How do you get a grip on a surface made mostly of loops, where charged side chains, greasy ones and bare backbone lie side by side? Any polar group that a binder covers loses its water and needs a new partner. That is the problem posed by our target, a Knr4/Smi1-like domain-containing protein from Actinomycetes.

Here is the target: MNGMEVAELWAEIEHWLRQHAPVTAAALRVPATARDFTAVQQELSAELPADLRAWWSCCDGTDPDVLAEVLPPFYTPYGLHKSLQEWRAKCEQLPVGRAAGRQAGAHSQVFHPEWMPIAGDGYADELVVDLRPGPLRGCVLEWEKDAGRVQWCGWRSIRDMLGSVHRALTEGTAVVHSFPVVTEDGRLTWRVN

We start from this 63-residue minibinder: MLIKFDLENGAYIIYDVDEDMYYFFYEDPEGDEYQLAKSRDLEEVKEAARKFSKEFNIPLKGV

Predicted starting complex, target first:
């Protein structure tokens, strides 16, 4: 086995959460449905990457009323409907003619309508999956509001991201210079190194 | 203060002395910029550059 598939990675992450961070685990939602994917892809006029669909087929993100920091350094995964809601809101506020970059991974000063939000910090920073064409299609970008004009390719794919989380949880090692820590009340958080 | 390490073919590493942070950037022939990695550990940034080079068949100097 030359690498774990998304479903296997997530099953082990979810198992770890149930054992060590049960409050975080309680926030996880049941899988999204095939009908959900059809509706979202129709509205986006784009197919979601296979690994993102696989992830949401395992777990449709988290309860939207809580922060559940499953992803380093402080991101809570969105479910499919929350992701679409964020996408709509950002597209509605998009400055005319400002989104830039022709291919996935290319820098844009502002939100790009081909970015799908997939996680947030409950404030201004988000992780997005880049749906633009090209070899980096499906990469995960971190978009920092305070950096405004800069986003960073945090991972090459959802699978790569989940692989990093899986390794950090199972080995107790850093990812994005953050270590997994379980709070006294049973929540996963990430401590900066 | 920024120090630039040119890797050729549009790729480069920037070291921000004040933040003690390395960045891997690529600029394609059409002028789009890609911000592909950052780390305080230069070897992590170099590894990202090697993976990029292999996956996209873009030869790089010095990594």
């Amino acid at each position: 086995m030359n690498g774990m598939e998304v479903a296997e990675l997530w099953a082990e992450i979810e198992h770890w959460l149930r054992q060590h961070a049960p409050v975080t685990a309680a926030a996880l939602r049941v899988p999204a449905t095939a009908r959900d994917f059809t509706a979202v892809q129709q509205e986006l006029s784009a197919e979601l990457p296979a690994d993102l669909r696989a992830w949401w087929s395992c777990c449709d993100g988290t309860d939207p009323d809580v922060l559940a920091e499953v992803l380093p350094p402080f991101y809570t995964p969105y479910g499919l409907h929350k992701s679409l809601q964020e996408w709509r809101a950002k597209c509605e506020q998009l400055p005319v003619g400002r989104a830039a970059g022709r291919q996935a991974g290319a820098h844009s000063q502002v939100f790009h309508p081909e970015w799908m939000p997939i996680a947030g910090d409950g404030y201004a920073d988000e992780l997005v999956v880049d749906l633009r064409p090209g070899p980096l299609r499906g990469c995960v970008l971190e978009w920092e509001k305070d950096a405004g004009r800069v986003q960073w390719c945090g991972w090459r794919s959802i699978r790569d991201m989940l692989g990093s989380v899986h390794r950090a949880l199972t080995e107790g090692t850093a990812v994005v210079h953050s270590f997994p820590v379980v709070t006294e009340d049973g929540r996963l958080t990430w401590r900066v190194n | 203060m920024l120090i630039k390490f040119d890797l050729e073919n549009g790729a480069y590493i920037i070291y921000d002395v004040d933040e003690d942070m390395y960045y891997f950037f690529y600029e394609d022939p059409e002028g789009d910029e890609y911000q592909l990695a950052k780390s305080r550990d230069l070897e992590e940034v170099k590894e990202a550059a090697r993976k990029f080079s292999k996956e996209f068949n873009i030869p790089l100097k010095g990594v």

Nothing here is measured in a lab: every structure and every effect on binding is computed. Each design makes swaps in the best binder so far, which we will call the parent sequence.

If we introduce Tyr34→Glu, what we see is far looser predicted binding. In the parent, this tyrosine on the binder's fourth strand lies against the target's Gly105, Ala106 and Leu136. With glutamate, no reliable complex emerges. Presumably a charged group that prefers water is a poor substitute for a broad ring on this nonpolar patch.

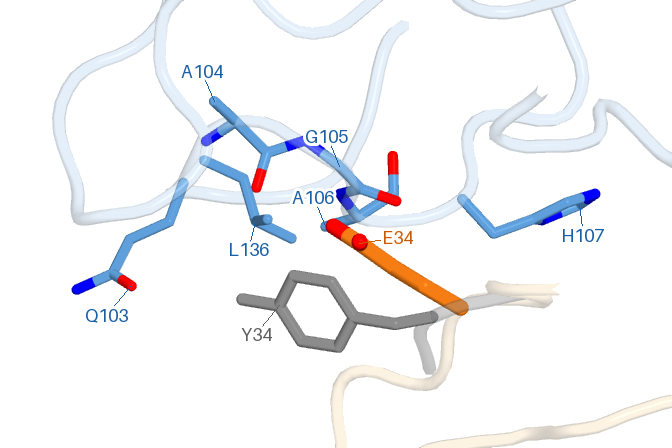
Tyr34→Glu is overlaid on the parent's pose near target Gly105, Ala106 and Leu136, with the old side chain gray, the new one orange and target residues blue. The close-ups each come from a single predicted structure, whose polar contacts are dashed; the text goes by what most predictions agree on, which may be fewer bonds.

The predicted effect of Glu55→Arg on binding is strongly negative. Glu55, on the binder's helix, forms a salt bridge with the target's Arg156, and after the swap the binder cannot be placed with confidence. The likely reason is that attraction has turned into repulsion between positive charges.

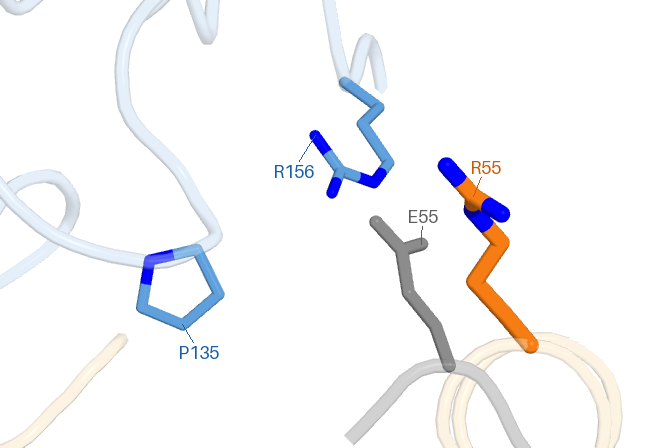
Glu55→Arg is shown with target Pro135 and Arg156.

Following Glu30→Leu + Glu33→Ser, modelled binding is essentially unaltered. At binder loop position 30, leucine gives up the salt bridge to the target's Arg102, but still leans on that residue and hydrogen-bonds to it through the main chain. On the fourth strand, serine preserves the backbone pairing with target His107, although binder Gln35 loses touch with that histidine. Backbone bonds can survive a change of side chain, which may explain the tolerance. We keep the parent.

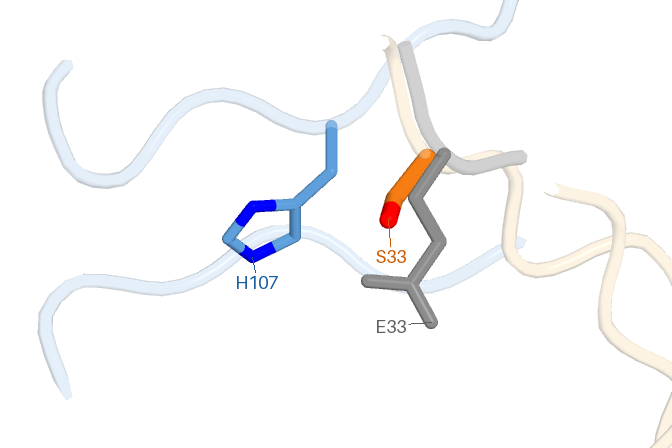
Glu33→Ser is shown beside target His107.

The swap Tyr34→Gln is expected to make the binder hold its target far less well. The ring's contacts with target Gly105, Ala106 and Leu136 give way to an uncertain placement. Glutamine is neutral, so charge alone seems not to explain the glutamate result.

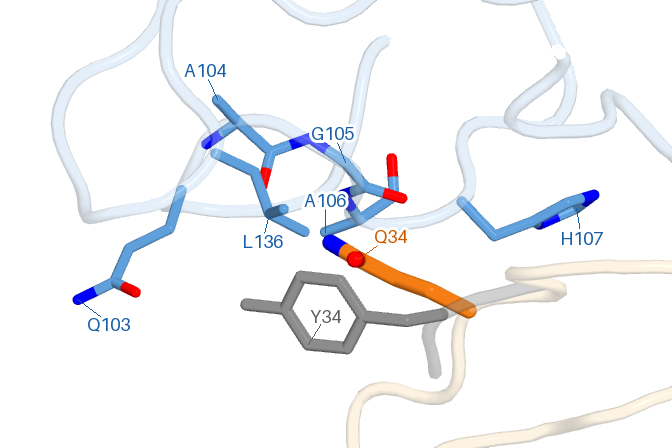
Tyr34→Gln is overlaid on the parent's pose near target Gly105, Ala106 and Leu136.

Against the parent sequence, Glu55→Gln likely loses on predicted binding. An amide has about the same shape as the acid but cannot form its salt bridge with target Arg156, and the modelled complex becomes unreliable. The penalty is smaller than with arginine, as we would expect if removing the charge costs less than reversing it.

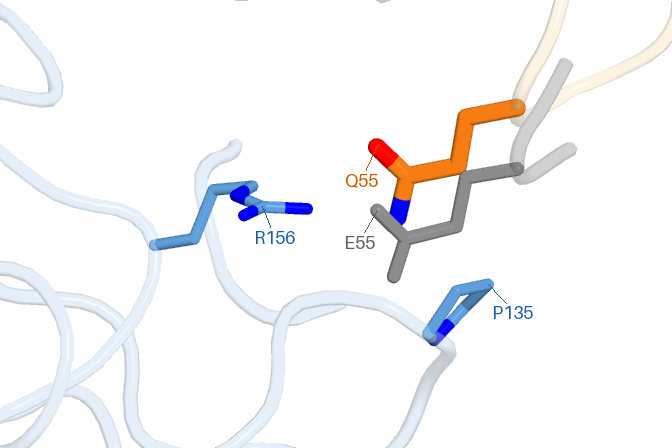
Glu55→Gln is shown with target Pro135 and Arg156.

If we introduce Arg40→Trp, predicted binding holds steady. The arginine, in a binder loop, only grazes the target's His177, while tryptophan rests against both His177 and Val192. Meanwhile, binder Ser39 loses its hydrogen bond to His177. Gain and loss may cancel, and the parent stays.

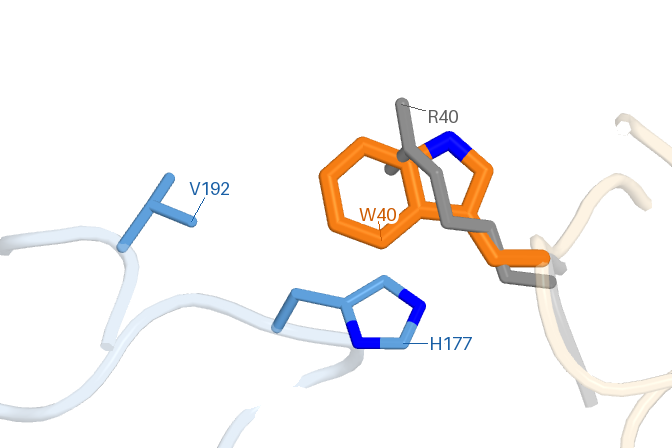
Arg40→Trp is shown with target His177 and Val192.

The computed effect of Tyr23→Phe + Glu44→Arg on binding is negative. Tyr23, on the binder's third strand, has no consistent target contact in the parent, and Glu44, on its helix, just brushes target His177. The variant has no dependable docking position. Those sparse contacts do not explain the loss, and we cannot assign it to either swap.

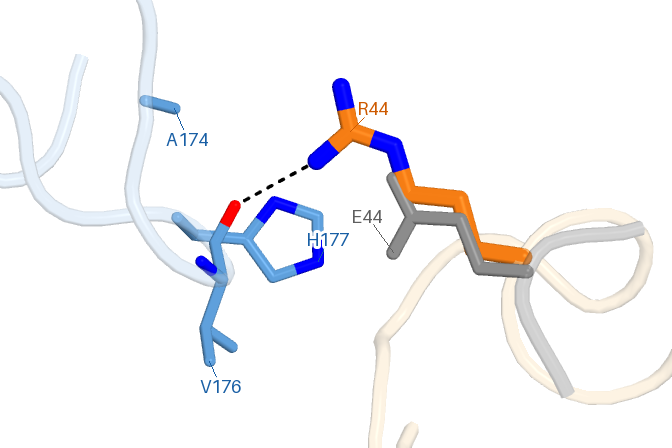
Glu44→Arg is shown with target Ala174, Val176 and His177.

Following Asp32→Tyr, predicted binding is sharply reduced. This aspartate on the binder's fourth strand hydrogen-bonds to the backbone of target Arg102, pairs with its charge and sits against Ala106. With tyrosine, the arrangement of the two proteins is uncertain. The spot probably suits a short polar side chain better than a bulky ring.

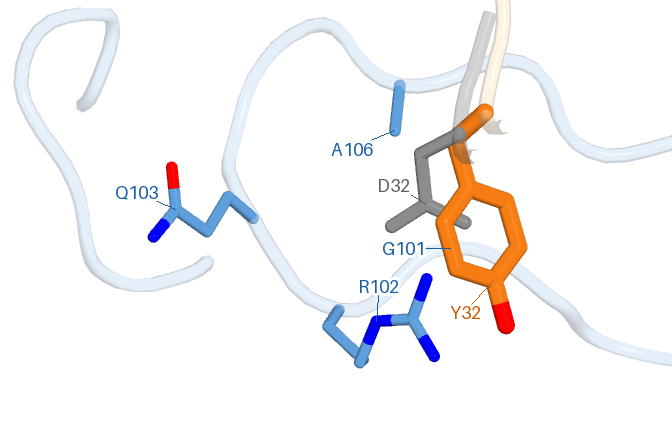
Asp32→Tyr is overlaid on the parent's pose near target Arg102 and Ala106.

With Phe25→Trp, the binder is expected to bind about as before. The larger ring reaches from the third strand to the target's His107, whereas phenylalanine makes no lasting contact. But binder Gln35, Ser39 and Phe56 lose their respective interactions with target His107, His177 and Leu136. It looks like an even trade, and the swap is not kept.

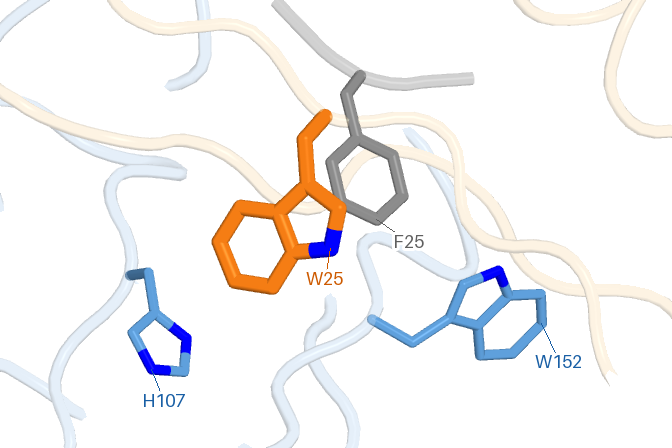
Phe25→Trp is shown with target His107 and Trp152.

Against the parent sequence, Tyr34→Ala is predicted to lose heavily on binding. No trustworthy complex is found. Alanine is nonpolar, but a methyl group can hardly cover target Gly105, Ala106 and Leu136 as the ring does, which suggests that size and shape matter here.

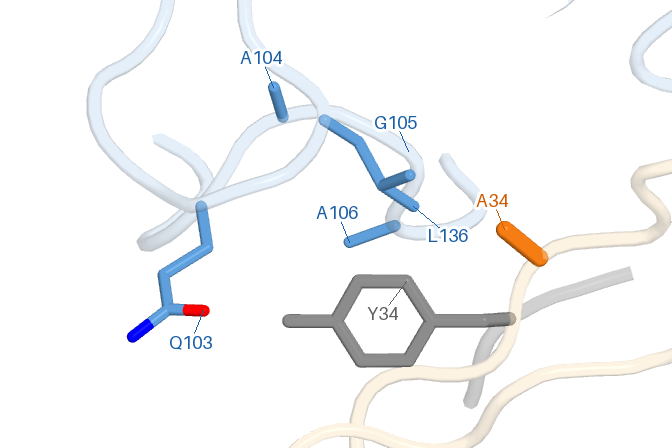
Tyr34→Ala is shown with target Gly105, Ala106 and Leu136.

If we introduce Gln35→Asn, what we see is far tighter predicted binding. This fourth-strand position keeps its backbone pairing with target Cys153. Its side chain, however, leaves target His107, hydrogen-bonds to the backbone of Gln151 and settles against Trp152. Being one methylene shorter seems to put the amide where the target's main chain can meet it.

Elsewhere, binder Lys38 gains contact with target Val176, while target Arg102 loses its hydrogen bond to the backbone of binder Glu30 and its salt bridge with binder Asp32. This design becomes the parent sequence.

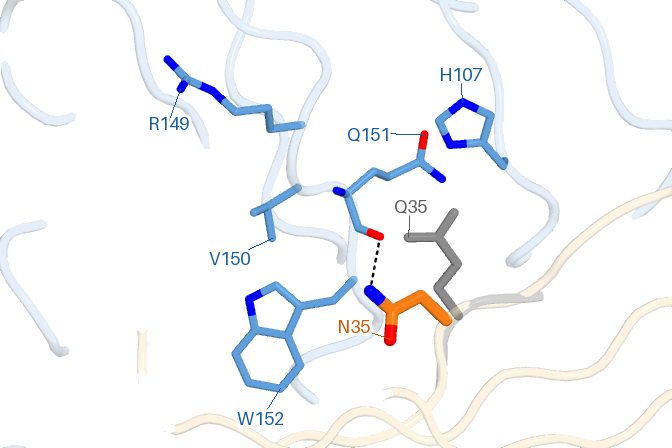
Gln35→Asn is shown with target His107, Val150, Gln151 and Trp152.

The predicted effect of Ser39→Leu on binding is negative. Serine, on the binder's fourth strand, hydrogen-bonds to target His177. Leucine instead touches target Val176, which binder Lys38 lets go, and binder Tyr23 and Phe25 come against target Trp152. The new packing apparently fails to repay the losses. The hydrogen bond may be only part of the story, since earlier designs shed it without a clear penalty.

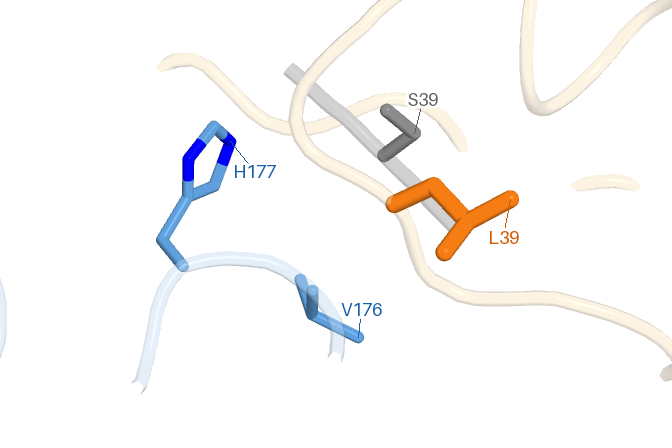
Ser39→Leu is shown with target Val176 and His177.

Following Asp32→Glu + Tyr34→Val, computed binding is greatly reduced. In the parent, the aspartate bonds to the backbone of target Arg102 and touches Ala106, while the tyrosine covers Gly105, Ala106 and Leu136. The variant cannot be positioned reliably. Losing the ring could account for this by itself, so we cannot judge the longer acid separately.

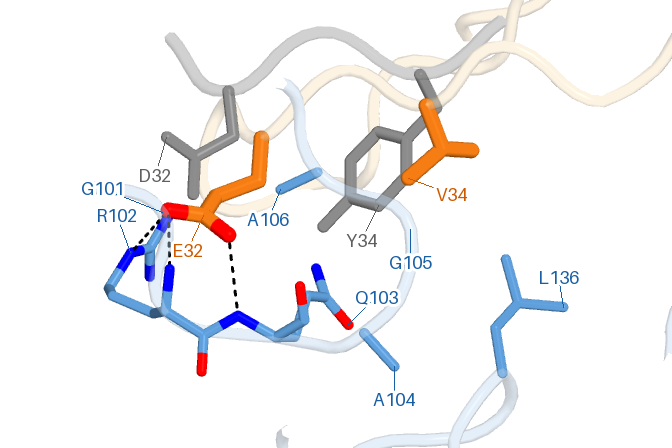
Asp32→Glu + Tyr34→Val is shown with target Arg102, Gly105, Ala106 and Leu136.

Together, Phe25→Ile + Glu30→Tyr are predicted to make the binder bind better. On the third strand, isoleucine lightly touches target Val150, where phenylalanine has no stable partner. In the loop, tyrosine lies against target Arg102, which the parent's glutamate hardly reaches. Binder Asn35 also gains contact with Val150. Aromatic rings are good partners for arginine, so that may contribute, but we cannot credit either swap alone. Both pass into the parent sequence.

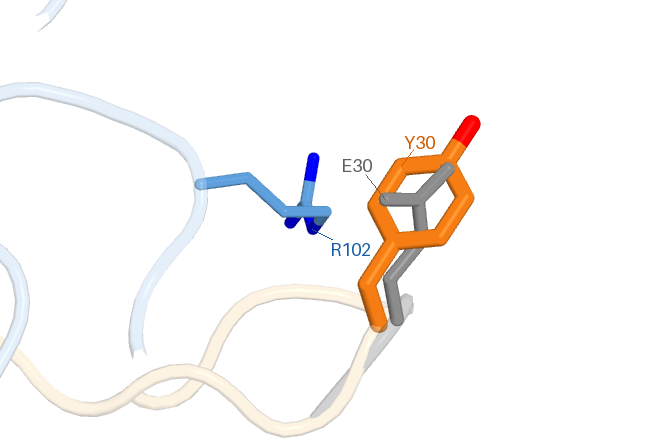
Glu30→Tyr is shown beside target Arg102.

Against this parent, Met21→Glu + Tyr22→Trp likely loses on modelled binding. Neither third-strand position keeps in touch with the target, before or after. Yet binder Asn35 loses its packing with target Val150, and binder Lys38 with target Val176. The effect may be indirect, perhaps a shift in the binder's sheet, but the contacts do not establish a cause.

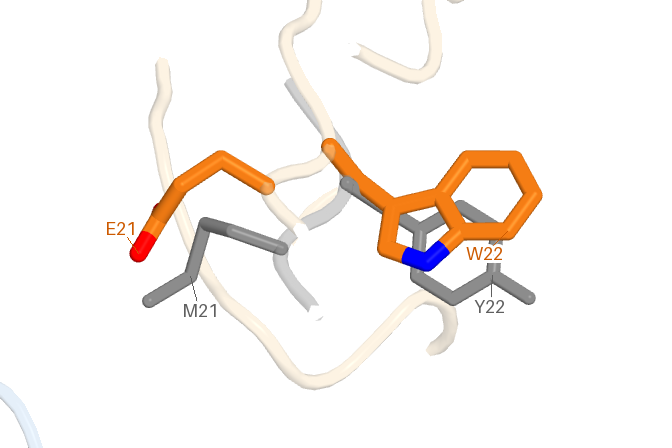
Met21→Glu + Tyr22→Trp is shown with no target residue near enough to draw.

If we introduce Glu33→Phe + Lys38→Trp, we see far looser predicted binding. Both sit on the binder's fourth strand. Position 33 keeps its backbone pairing with target His107 but leaves Val150. Position 38 stays against target Trp152 but loses Val176 and the salt bridge to Glu142, and binder Arg40 lets go of target His177. Lysine offers a slim hydrocarbon stem with a charged tip, which tryptophan probably cannot replace, though either swap could be responsible.

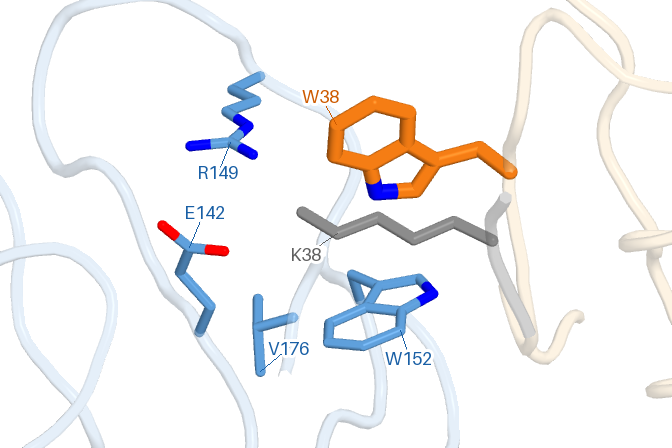
Lys38→Trp is shown with target Glu142, Arg149, Trp152 and Val176.

The best design overall therefore carries Phe25→Ile + Glu30→Tyr + Gln35→Asn. It has a confidently modelled interface and is predicted to bind far better than the starting binder.

Here is its sequence: MLIKFDLENGAYIIYDVDEDMYYFIYEDPYGDEYNLAKSRDLEEVKEAARKFSKEFNIPLKGV

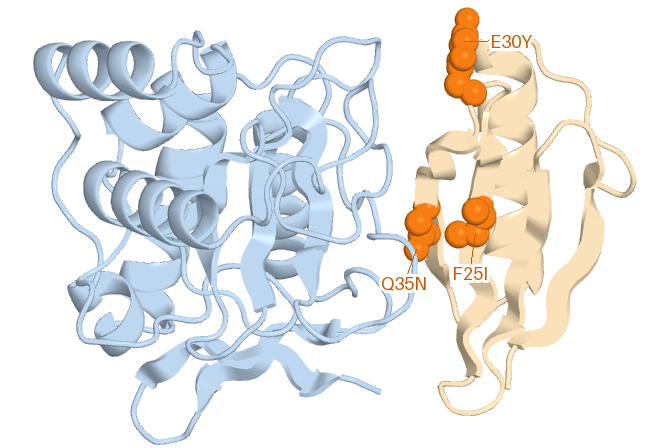
The whole final complex is shown with the target pale blue, the binder pale orange and the side chains that differ from the start as orange spheres.

So what does this target want? The predictions favor a binder strand that pairs its backbone with target His107 and Cys153, through positions 33 and 35. Along that strand, they favor a short aspartate at 32 for the backbone of target Arg102, a broad tyrosine ring at 34 over target Gly105 and Ala106, and asparagine at 35 against the target stretch from Val150 to Trp152. Further along, the favored binder has lysine at 38 for target Glu142, Trp152 and Val176, and a small, polar serine at 39 for target His177. On the helix, position 55 does best with a negative charge facing target Arg156. Binder Ile25 and Tyr30 are supported only as a pair.

The predictions disfavor small or polar replacements for the ring at 34, a bulky ring at 32, leucine at 39, and removing or reversing the charge at 55. They also give no reward for the larger hydrophobic side chains that add contacts while displacing those already there.